# A helical minibinder against S-adenosylmethionine decarboxylase

The target, S-adenosylmethionine decarboxylase proenzyme from Flavobacteriaceae (possibly a single domain of it): MQKSLGYQTTVDYYNCNRDTINSVASITRILEEAAKLMKLNIVNTTIHQFSPIGISGVIVIKESHIAIHTWPEHNYVALDFFTCSTFNDLEDGILWIKAQFESDKVEQQFSQRGFLNKMN

The starting minibinder, 75 residues long: DGVDKEDFQWLQNLFQMALNALREAQRGGEPVLAEVALLEVIADMFRDELPQFLDTNPELQAFLARIERVIREAQ

Predicted structure:
């Protein structure tokens, strides 16, 4: 079996509550709570409201991160999870976030990165 | 100008944090895949959030080029 140093899961949340995903405070709380539910130890959280609209941000975890981009005008959020290992709590976190955004449709894609046989 | 000062400053601060993490991992002899991935996210944020200025603002061009150079040299 080919080993990998990283795993990336991209998640698309559709039909989100516009007010929730247009609030830096709400996004920050939701992502930090999700990280805790997934038993991830947060190193740093930084979330920013860009001009003219849209929130982007990162939660840094030791050797991992969560990146977010929101399009409140389209009721849409893109999340990117980069992790050092696979774990069952990731799906629980994705579904919990879906509920917080009040989203009715989620799509996700999984990929592996950093195959050890390609390093050195 | 045109570029929002707080938007650019936020990206600069995020890059500095990611660069510090990369340097720490390099000093420890650790794999840097996560740190490179974060730098790639930052470069993408820069392109996605400030695209209207990239063709005409030398400071933004230089900053993005610096991010891209750090990514190349870490791999």
């Amino acid at each position: 079996m080919q080993k990998s140093l990283g795993y990336q899961t991209t998640v698309d949340y559709y039909n989100c509550n516009r007010d929730t995903i247009n609030s830096v405070a709400s996004i920050t709380r939701i992502l930090e709570e999700a990280a805790k539910l997934m038993k991830l130890n947060i190193v740093n959280t930084t979330i920013h409201q860009f001009s003219p609209i849209g929130i982007s941000g990162v939660i840094v975890i030791k050797e991992s991160h969560i990146a977010i981009h929101t399009w409140p005008e389209h009721n849409y959020v893109a999340l990117d999870f980069f992790t050092c290992s696979t774990f069952n709590d990731l799906e629980d976190g994705i579904l919990w976030i879906k509920a917080q955004f009040e989203s009715d449709k989620v799509e996700q894609q999984f990929s592996q990165r950093g195959f050890l046989n390609k390093m050195n | 100008d045109g570029v929002d000062k707080e938007d650019f400053q936020w990206l600069q601060n995020l890059f500095q944090m990611a660069l510090n993490a990369l340097r720490e991992a390099q000093r420890g002899g650790e794999p840097v895949l996560a740190e490179v991935a974060l730098l790639e996210v930052i470069a993408d944020m820069f392109r996605d959030e400030l695209p209207q200025f990239l063709d005409t603002n030398p400071e933004l061009q230089a900053f993005l080029a610096r991010i891209e150079r750090v990514i190349r040299e870490a791999q």

The site is a surface of β-strands and their adjoining loops. Helix 1 of the binder lies along target Asn44, Thr46 and His48 and meets the loop carrying Phe50 and Ser51. Helix 2 runs from target Leu5, Phe82 and Arg113 across His65 and Ala67 to Ser56 and His69.

All structures and binding effects described here are computed by structure prediction, and none is measured at the bench. Each variant is compared with the reference, meaning the best design so far, which at first is the starting sequence.

## Helix 2 and the surface around target Phe50

What does reversing a charge late in helix 2 with p.Glu49Arg do? Predicted affinity rises. The binder's glutamate rests against target Phe50 and hydrogen-bonds to Ser56. Arginine keeps both interactions, adds contact with target Gly54, and hydrogen-bonds to the backbone of Ile55 and Thr70. Its long side chain ends in donors that suit backbone carbonyls, which a carboxylate cannot offer, and this probably explains the gain. The variant becomes the reference.

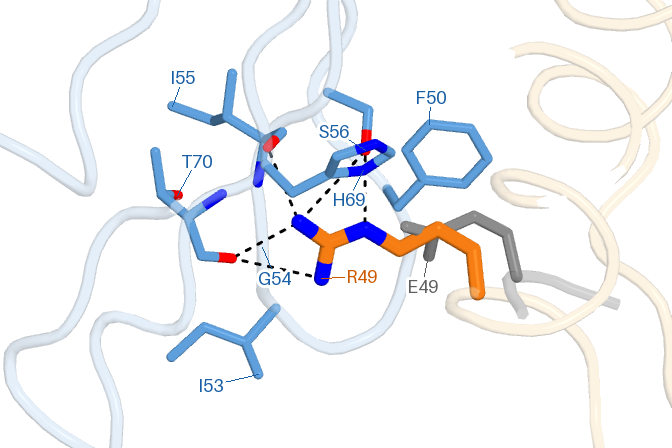
The p.Glu49Arg edit, with the old side chain in gray, the new one in orange, and target residues including Phe50, Ile55, Ser56 and Thr70 in blue. Dashes in these pictures mark polar contacts in a single prediction; the description keeps to bonds found in a majority of the models.

Does trimming a methyl group from the middle of helix 2, as in p.Ile42Val, matter? The edit is predicted to be neutral. Neither side chain has a lasting contact with the target, so the interface seems to have little to gain or lose. The reference keeps Ile42.

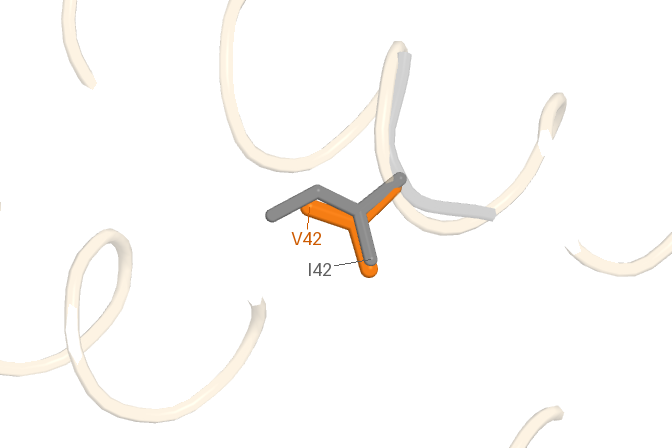
The p.Ile42Val edit, with no target residue near enough to draw.

What about placing a charge in helix 1 with p.Leu11Glu? The result is a large predicted loss. Binder Leu11 lies against the ring of target Phe50, whereas the glutamate variant cannot be placed on the target with confidence. A likely reason is that a carboxylate is costly to strip of water and a poor partner for an aromatic face. Leucine stays.

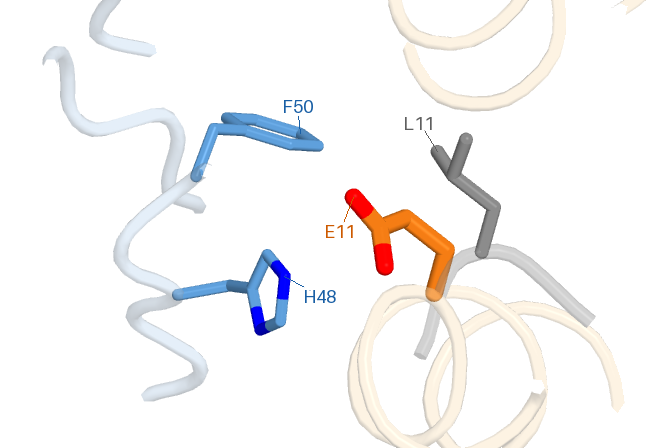
The p.Leu11Glu edit beside target His48 and Phe50.

## Along helix 2, from target Phe82 to Ser56

How does the bulkier side chain of p.Ala37Ile fare? It ranks about level with the reference. Alanine touches target Phe82, and isoleucine reaches His65 as well, but binder Val41 gives up its own contact with that histidine. The added bulk may simply trade one contact for another, and it is not carried forward.

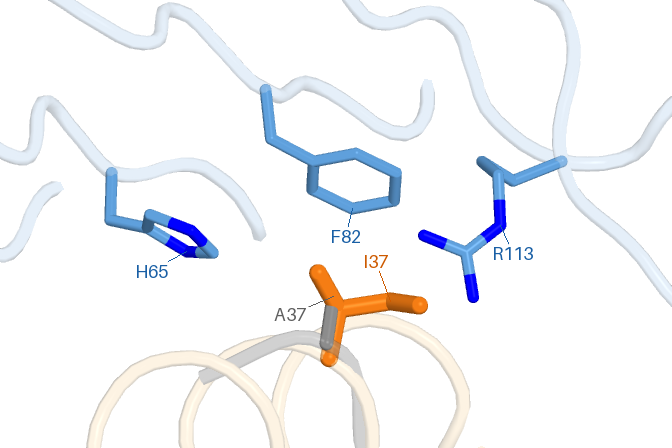
The p.Ala37Ile edit with target His65, Phe82 and Arg113.

What if binder position 49 turns hydrophobic through p.Arg49Leu? Predicted affinity falls. Leucine still meets target Phe50, but the contact with Gly54 and the hydrogen bonds to Ile55, Ser56 and Thr70 disappear. Binder Met45 also comes away from target Ser56 and Gly57, while binder Trp10 picks up that serine. Covering the aromatic ring appears to be only part of this position's job, so Arg49 remains.

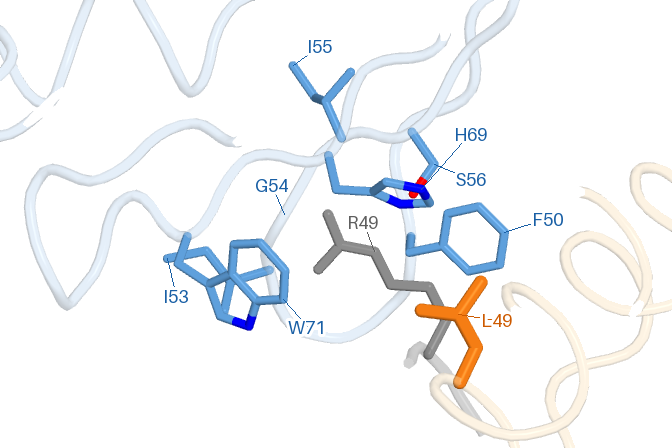
The p.Arg49Leu edit among target Phe50, Gly54, Ile55 and Ser56.

## The region near target Arg113 and the binder's periphery

What follows from removing a negative charge on helix 2 with p.Glu40His? Predicted binding hardly changes. Binder Glu40 forms a salt bridge with target Arg113, and histidine finds no consistent partner. Such a bridge can be worth little overall when water solvates the separated charges nearly as well, which may be the case here. The reference is unchanged.

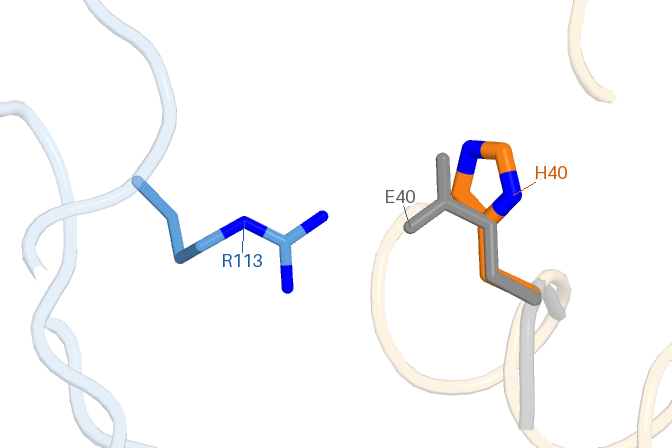
The p.Glu40His edit opposite target Arg113.

And adding a negative charge to helix 1 with p.Asn20Asp? This is predicted to be neutral. The amide and the acid are similar in shape, and neither holds a contact with the target, so the charge presumably has nothing to act on. Binder Asn20 is retained.

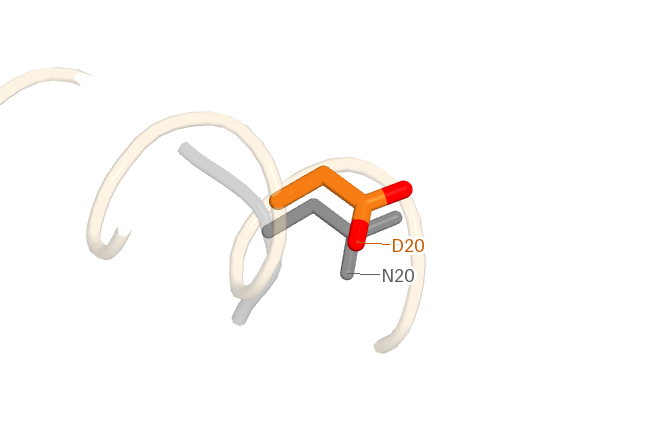
The p.Asn20Asp edit, with no target residue within drawing range.

Does moving a side-chain branch early in helix 2, through p.Leu33Ile, make a difference? The variant ranks about the same. Both isomers sit against target Leu5 and Phe82. With isoleucine, binder Pro31 also touches target Leu5, while binder Glu30 comes near the like charge of target Glu63. These shifts may offset each other or may both be minor, and the reference keeps leucine.

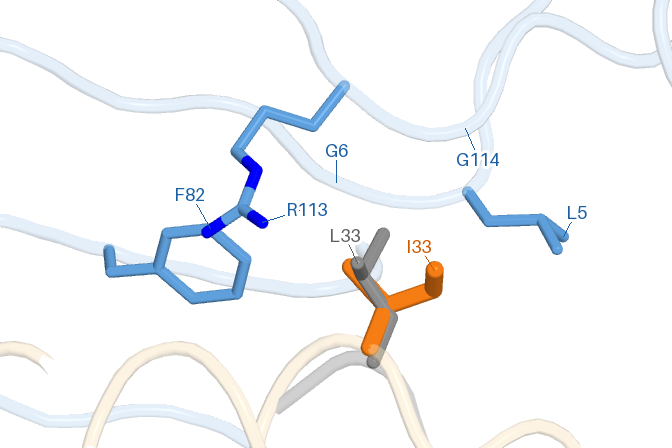
The p.Leu33Ile edit near target Leu5, Phe82 and Arg113.

## Target His48 and the neighboring loop

What happens when p.Asp7Leu replaces an acid early in helix 1 with a hydrocarbon? The edit is predicted to be strongly deleterious. Binder Asp7 hydrogen-bonds to target His48 and to the backbone of Ser51 while lying against Phe50. With leucine, no reliable bound arrangement emerges. Leucine branches much as aspartate does, but its side chain cannot accept hydrogen bonds, which suggests that those bonds help position the helix. Aspartate stays.

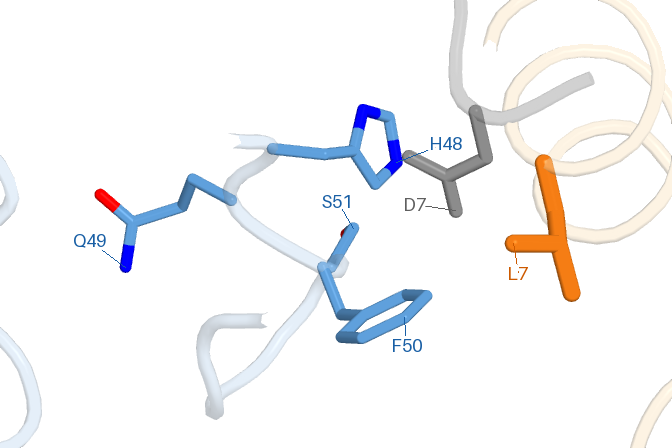
The p.Asp7Leu edit with target His48, Gln49, Phe50 and Ser51.

## The strands beneath helix 2

How does shortening a central residue of helix 2 with p.Leu38Val turn out? It is predicted to weaken binding. In the reference, binder Leu38 reaches target Val58, whereas valine touches His65 instead. The shorter side chain probably leaves the nonpolar surface around target Val58 less well covered, and valine is also less favorable in a helix. The edit is dropped.

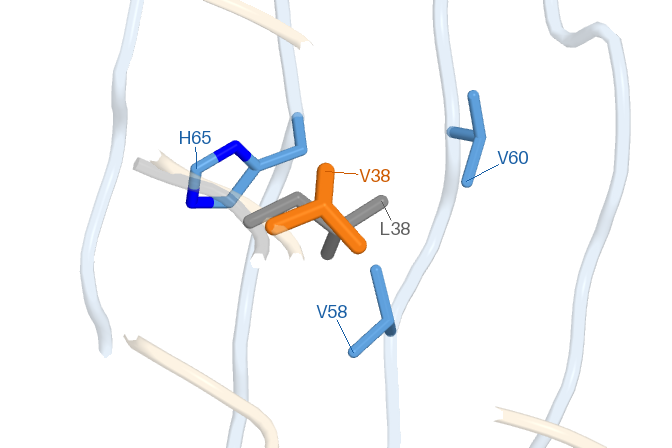
The p.Leu38Val edit with target Val58, Val60 and His65.

What does the same substitution do earlier in the helix, as p.Leu33Val? Here predicted affinity holds steady. Valine keeps leucine's contacts with target Leu5 and Phe82, just as isoleucine does. This patch seems to accept aliphatic side chains of several shapes, and binder Leu33 remains in the reference.

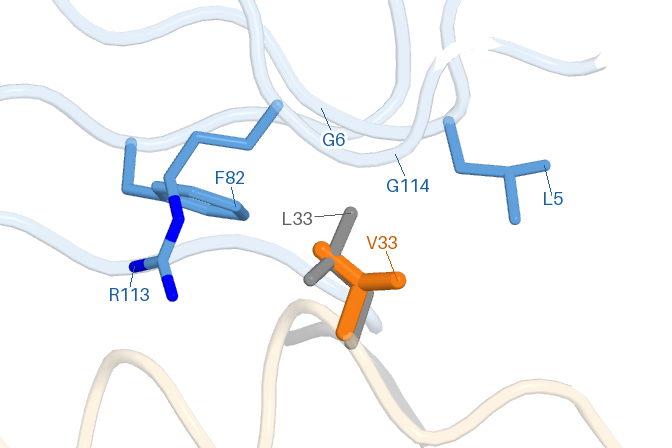
The p.Leu33Val edit beside target Leu5, Phe82 and Arg113.

What if p.Glu40Gln keeps the side chain's shape but removes its charge? There is no clear predicted gain or loss. The salt bridge to target Arg113 goes, and glutamine makes no stable contact in its place. Together with the histidine variant, this suggests the bridge is dispensable, though the reference retains Glu40.

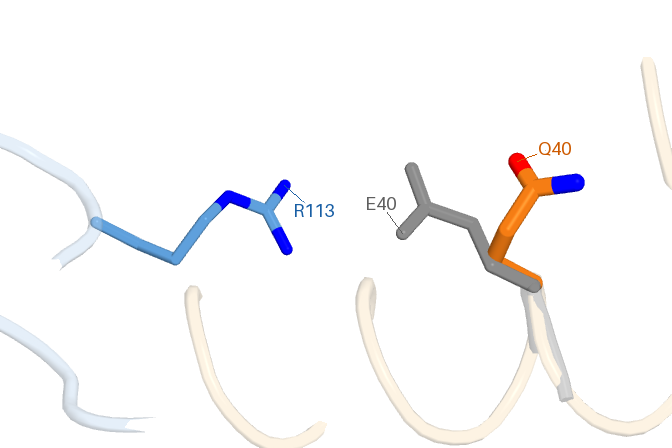
The p.Glu40Gln edit facing target Arg113.

How does p.Asp48Ile, late in helix 2, compare with the reference? It ranks higher. Binder Asp48 only grazes target His69, while isoleucine settles against both His69 and Trp71. Their rings offer broad surfaces that a branched hydrocarbon plausibly covers better than a small, hydrated carboxylate. This variant, carrying Ile48 and Arg49, becomes the reference.

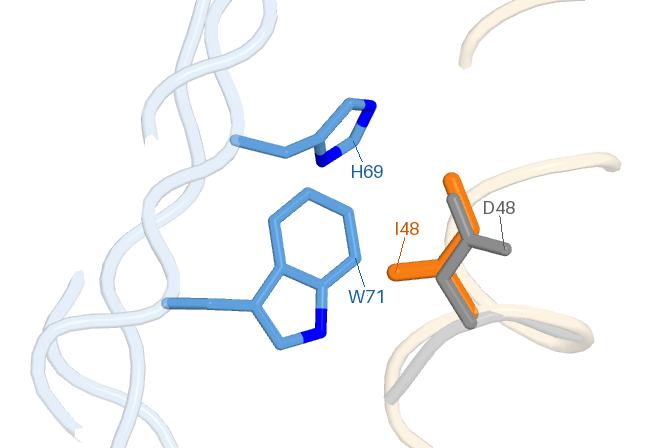
The p.Asp48Ile edit with target His69 and Trp71.

Does p.Ile42Val behave differently with binder Ile48 in place? It is again predicted to be neutral. Binder position 42 still has no persistent partner on the target with either side chain. Binder Leu14 gains a contact with target Val58, to no evident effect on the ranking, so isoleucine is kept.

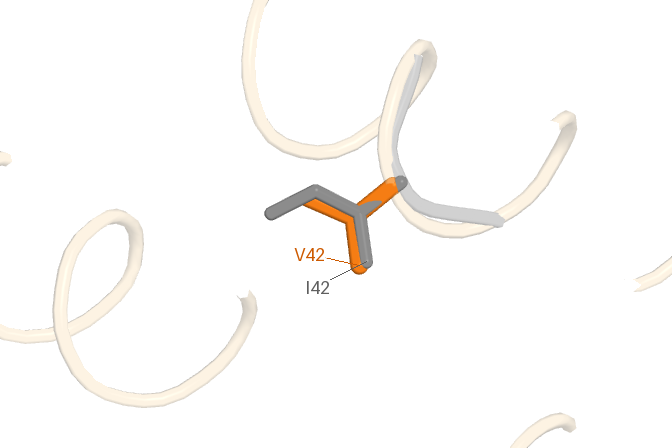
The p.Ile42Val edit, with no target residue close enough to appear.

## The nonpolar face of helix 1

What comes of cutting a leucine back to a methyl group with p.Leu14Ala? Predicted affinity stays about where it is. In this reference, binder Leu14 merely brushes target Thr46 and Val58, and alanine maintains contact with neither. Meanwhile binder Met17 gains target Thr46 and binder Leu38 gains target Val60, so neighbors may make up for what little is lost. The reference stands.

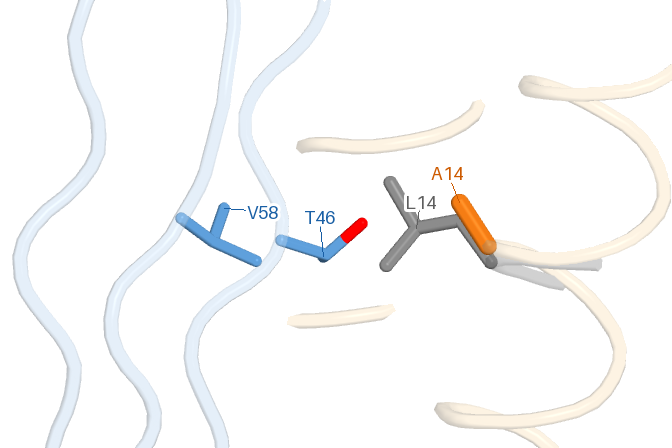
The p.Leu14Ala edit near target Thr46 and Val58.

And what of the short acid introduced by p.Leu11Asp? It ranks far lower. Leucine lies against target Phe50, but the aspartate variant yields no trustworthy placement from which to read new contacts. Acids of both lengths bring large predicted losses, which points to charge or lost nonpolar packing as the likely cause. Binder Leu11 is kept.

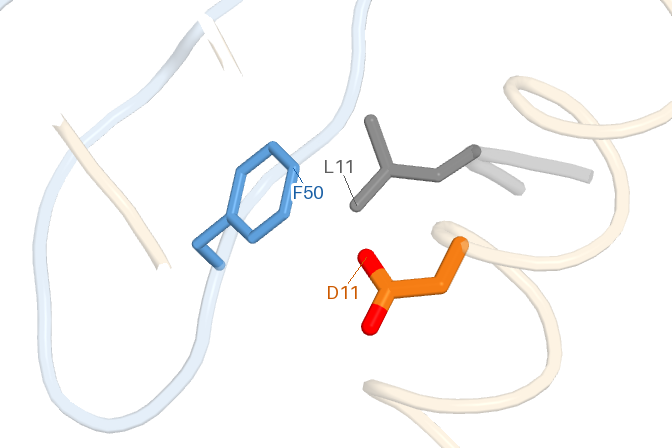
The p.Leu11Asp variant laid onto the reference's pose, beside target Phe50.

## What this target asks of a binder

The best design overall combines p.Asp48Ile and p.Glu49Arg. It ranks far higher than the start, and its interface is predicted with confidence.

Its sequence is: DGVDKEDFQWLQNLFQMALNALREAQRGGEPVLAEVALLEVIADMFRIRLPQFLDTNPELQAFLARIERVIREAQ

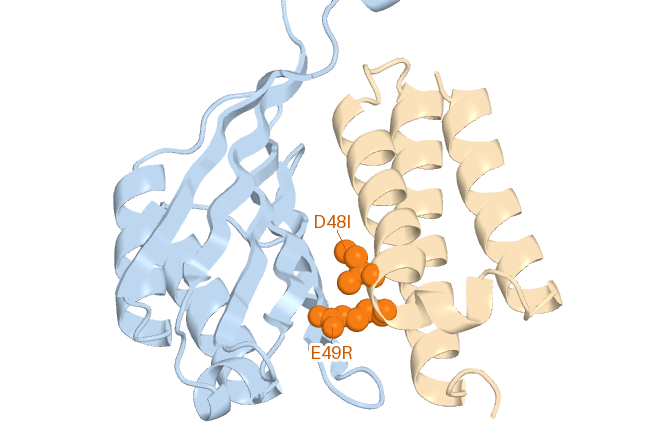
The whole final complex, with the target in pale blue, the binder in pale orange, and the side chains from p.Asp48Ile and p.Glu49Arg as orange spheres.

The predictions favor a binder that surrounds target Phe50 from both helices. Helix 1 supplies a hydrogen-bond acceptor, Asp7, for target His48 and the Ser51 backbone, and a nonpolar side chain, Leu11, for the aromatic ring. Helix 2 does best with a long donor, Arg49, that reaches the target backbone, and a hydrophobic Ile48 against target His69 and Trp71. Farther along the sheet, binder position 38 favors leucine's reach toward target Val58. Binder Trp10, Met17, Val41 and Met45 also lie on the strands, but no variant tests their contribution.

The predictions are more permissive around target Phe82 and Arg113. Binder position 33 takes leucine, isoleucine or valine, position 37 takes alanine or isoleucine, and position 40 can do without its salt bridge. Binder positions 14, 20 and 42 also tolerate the edits tried. What the predictions disfavor in the binder is an acid at position 11, leucine in place of the hydrogen-bonding side chains at 7 or 49, and the shorter valine at 38.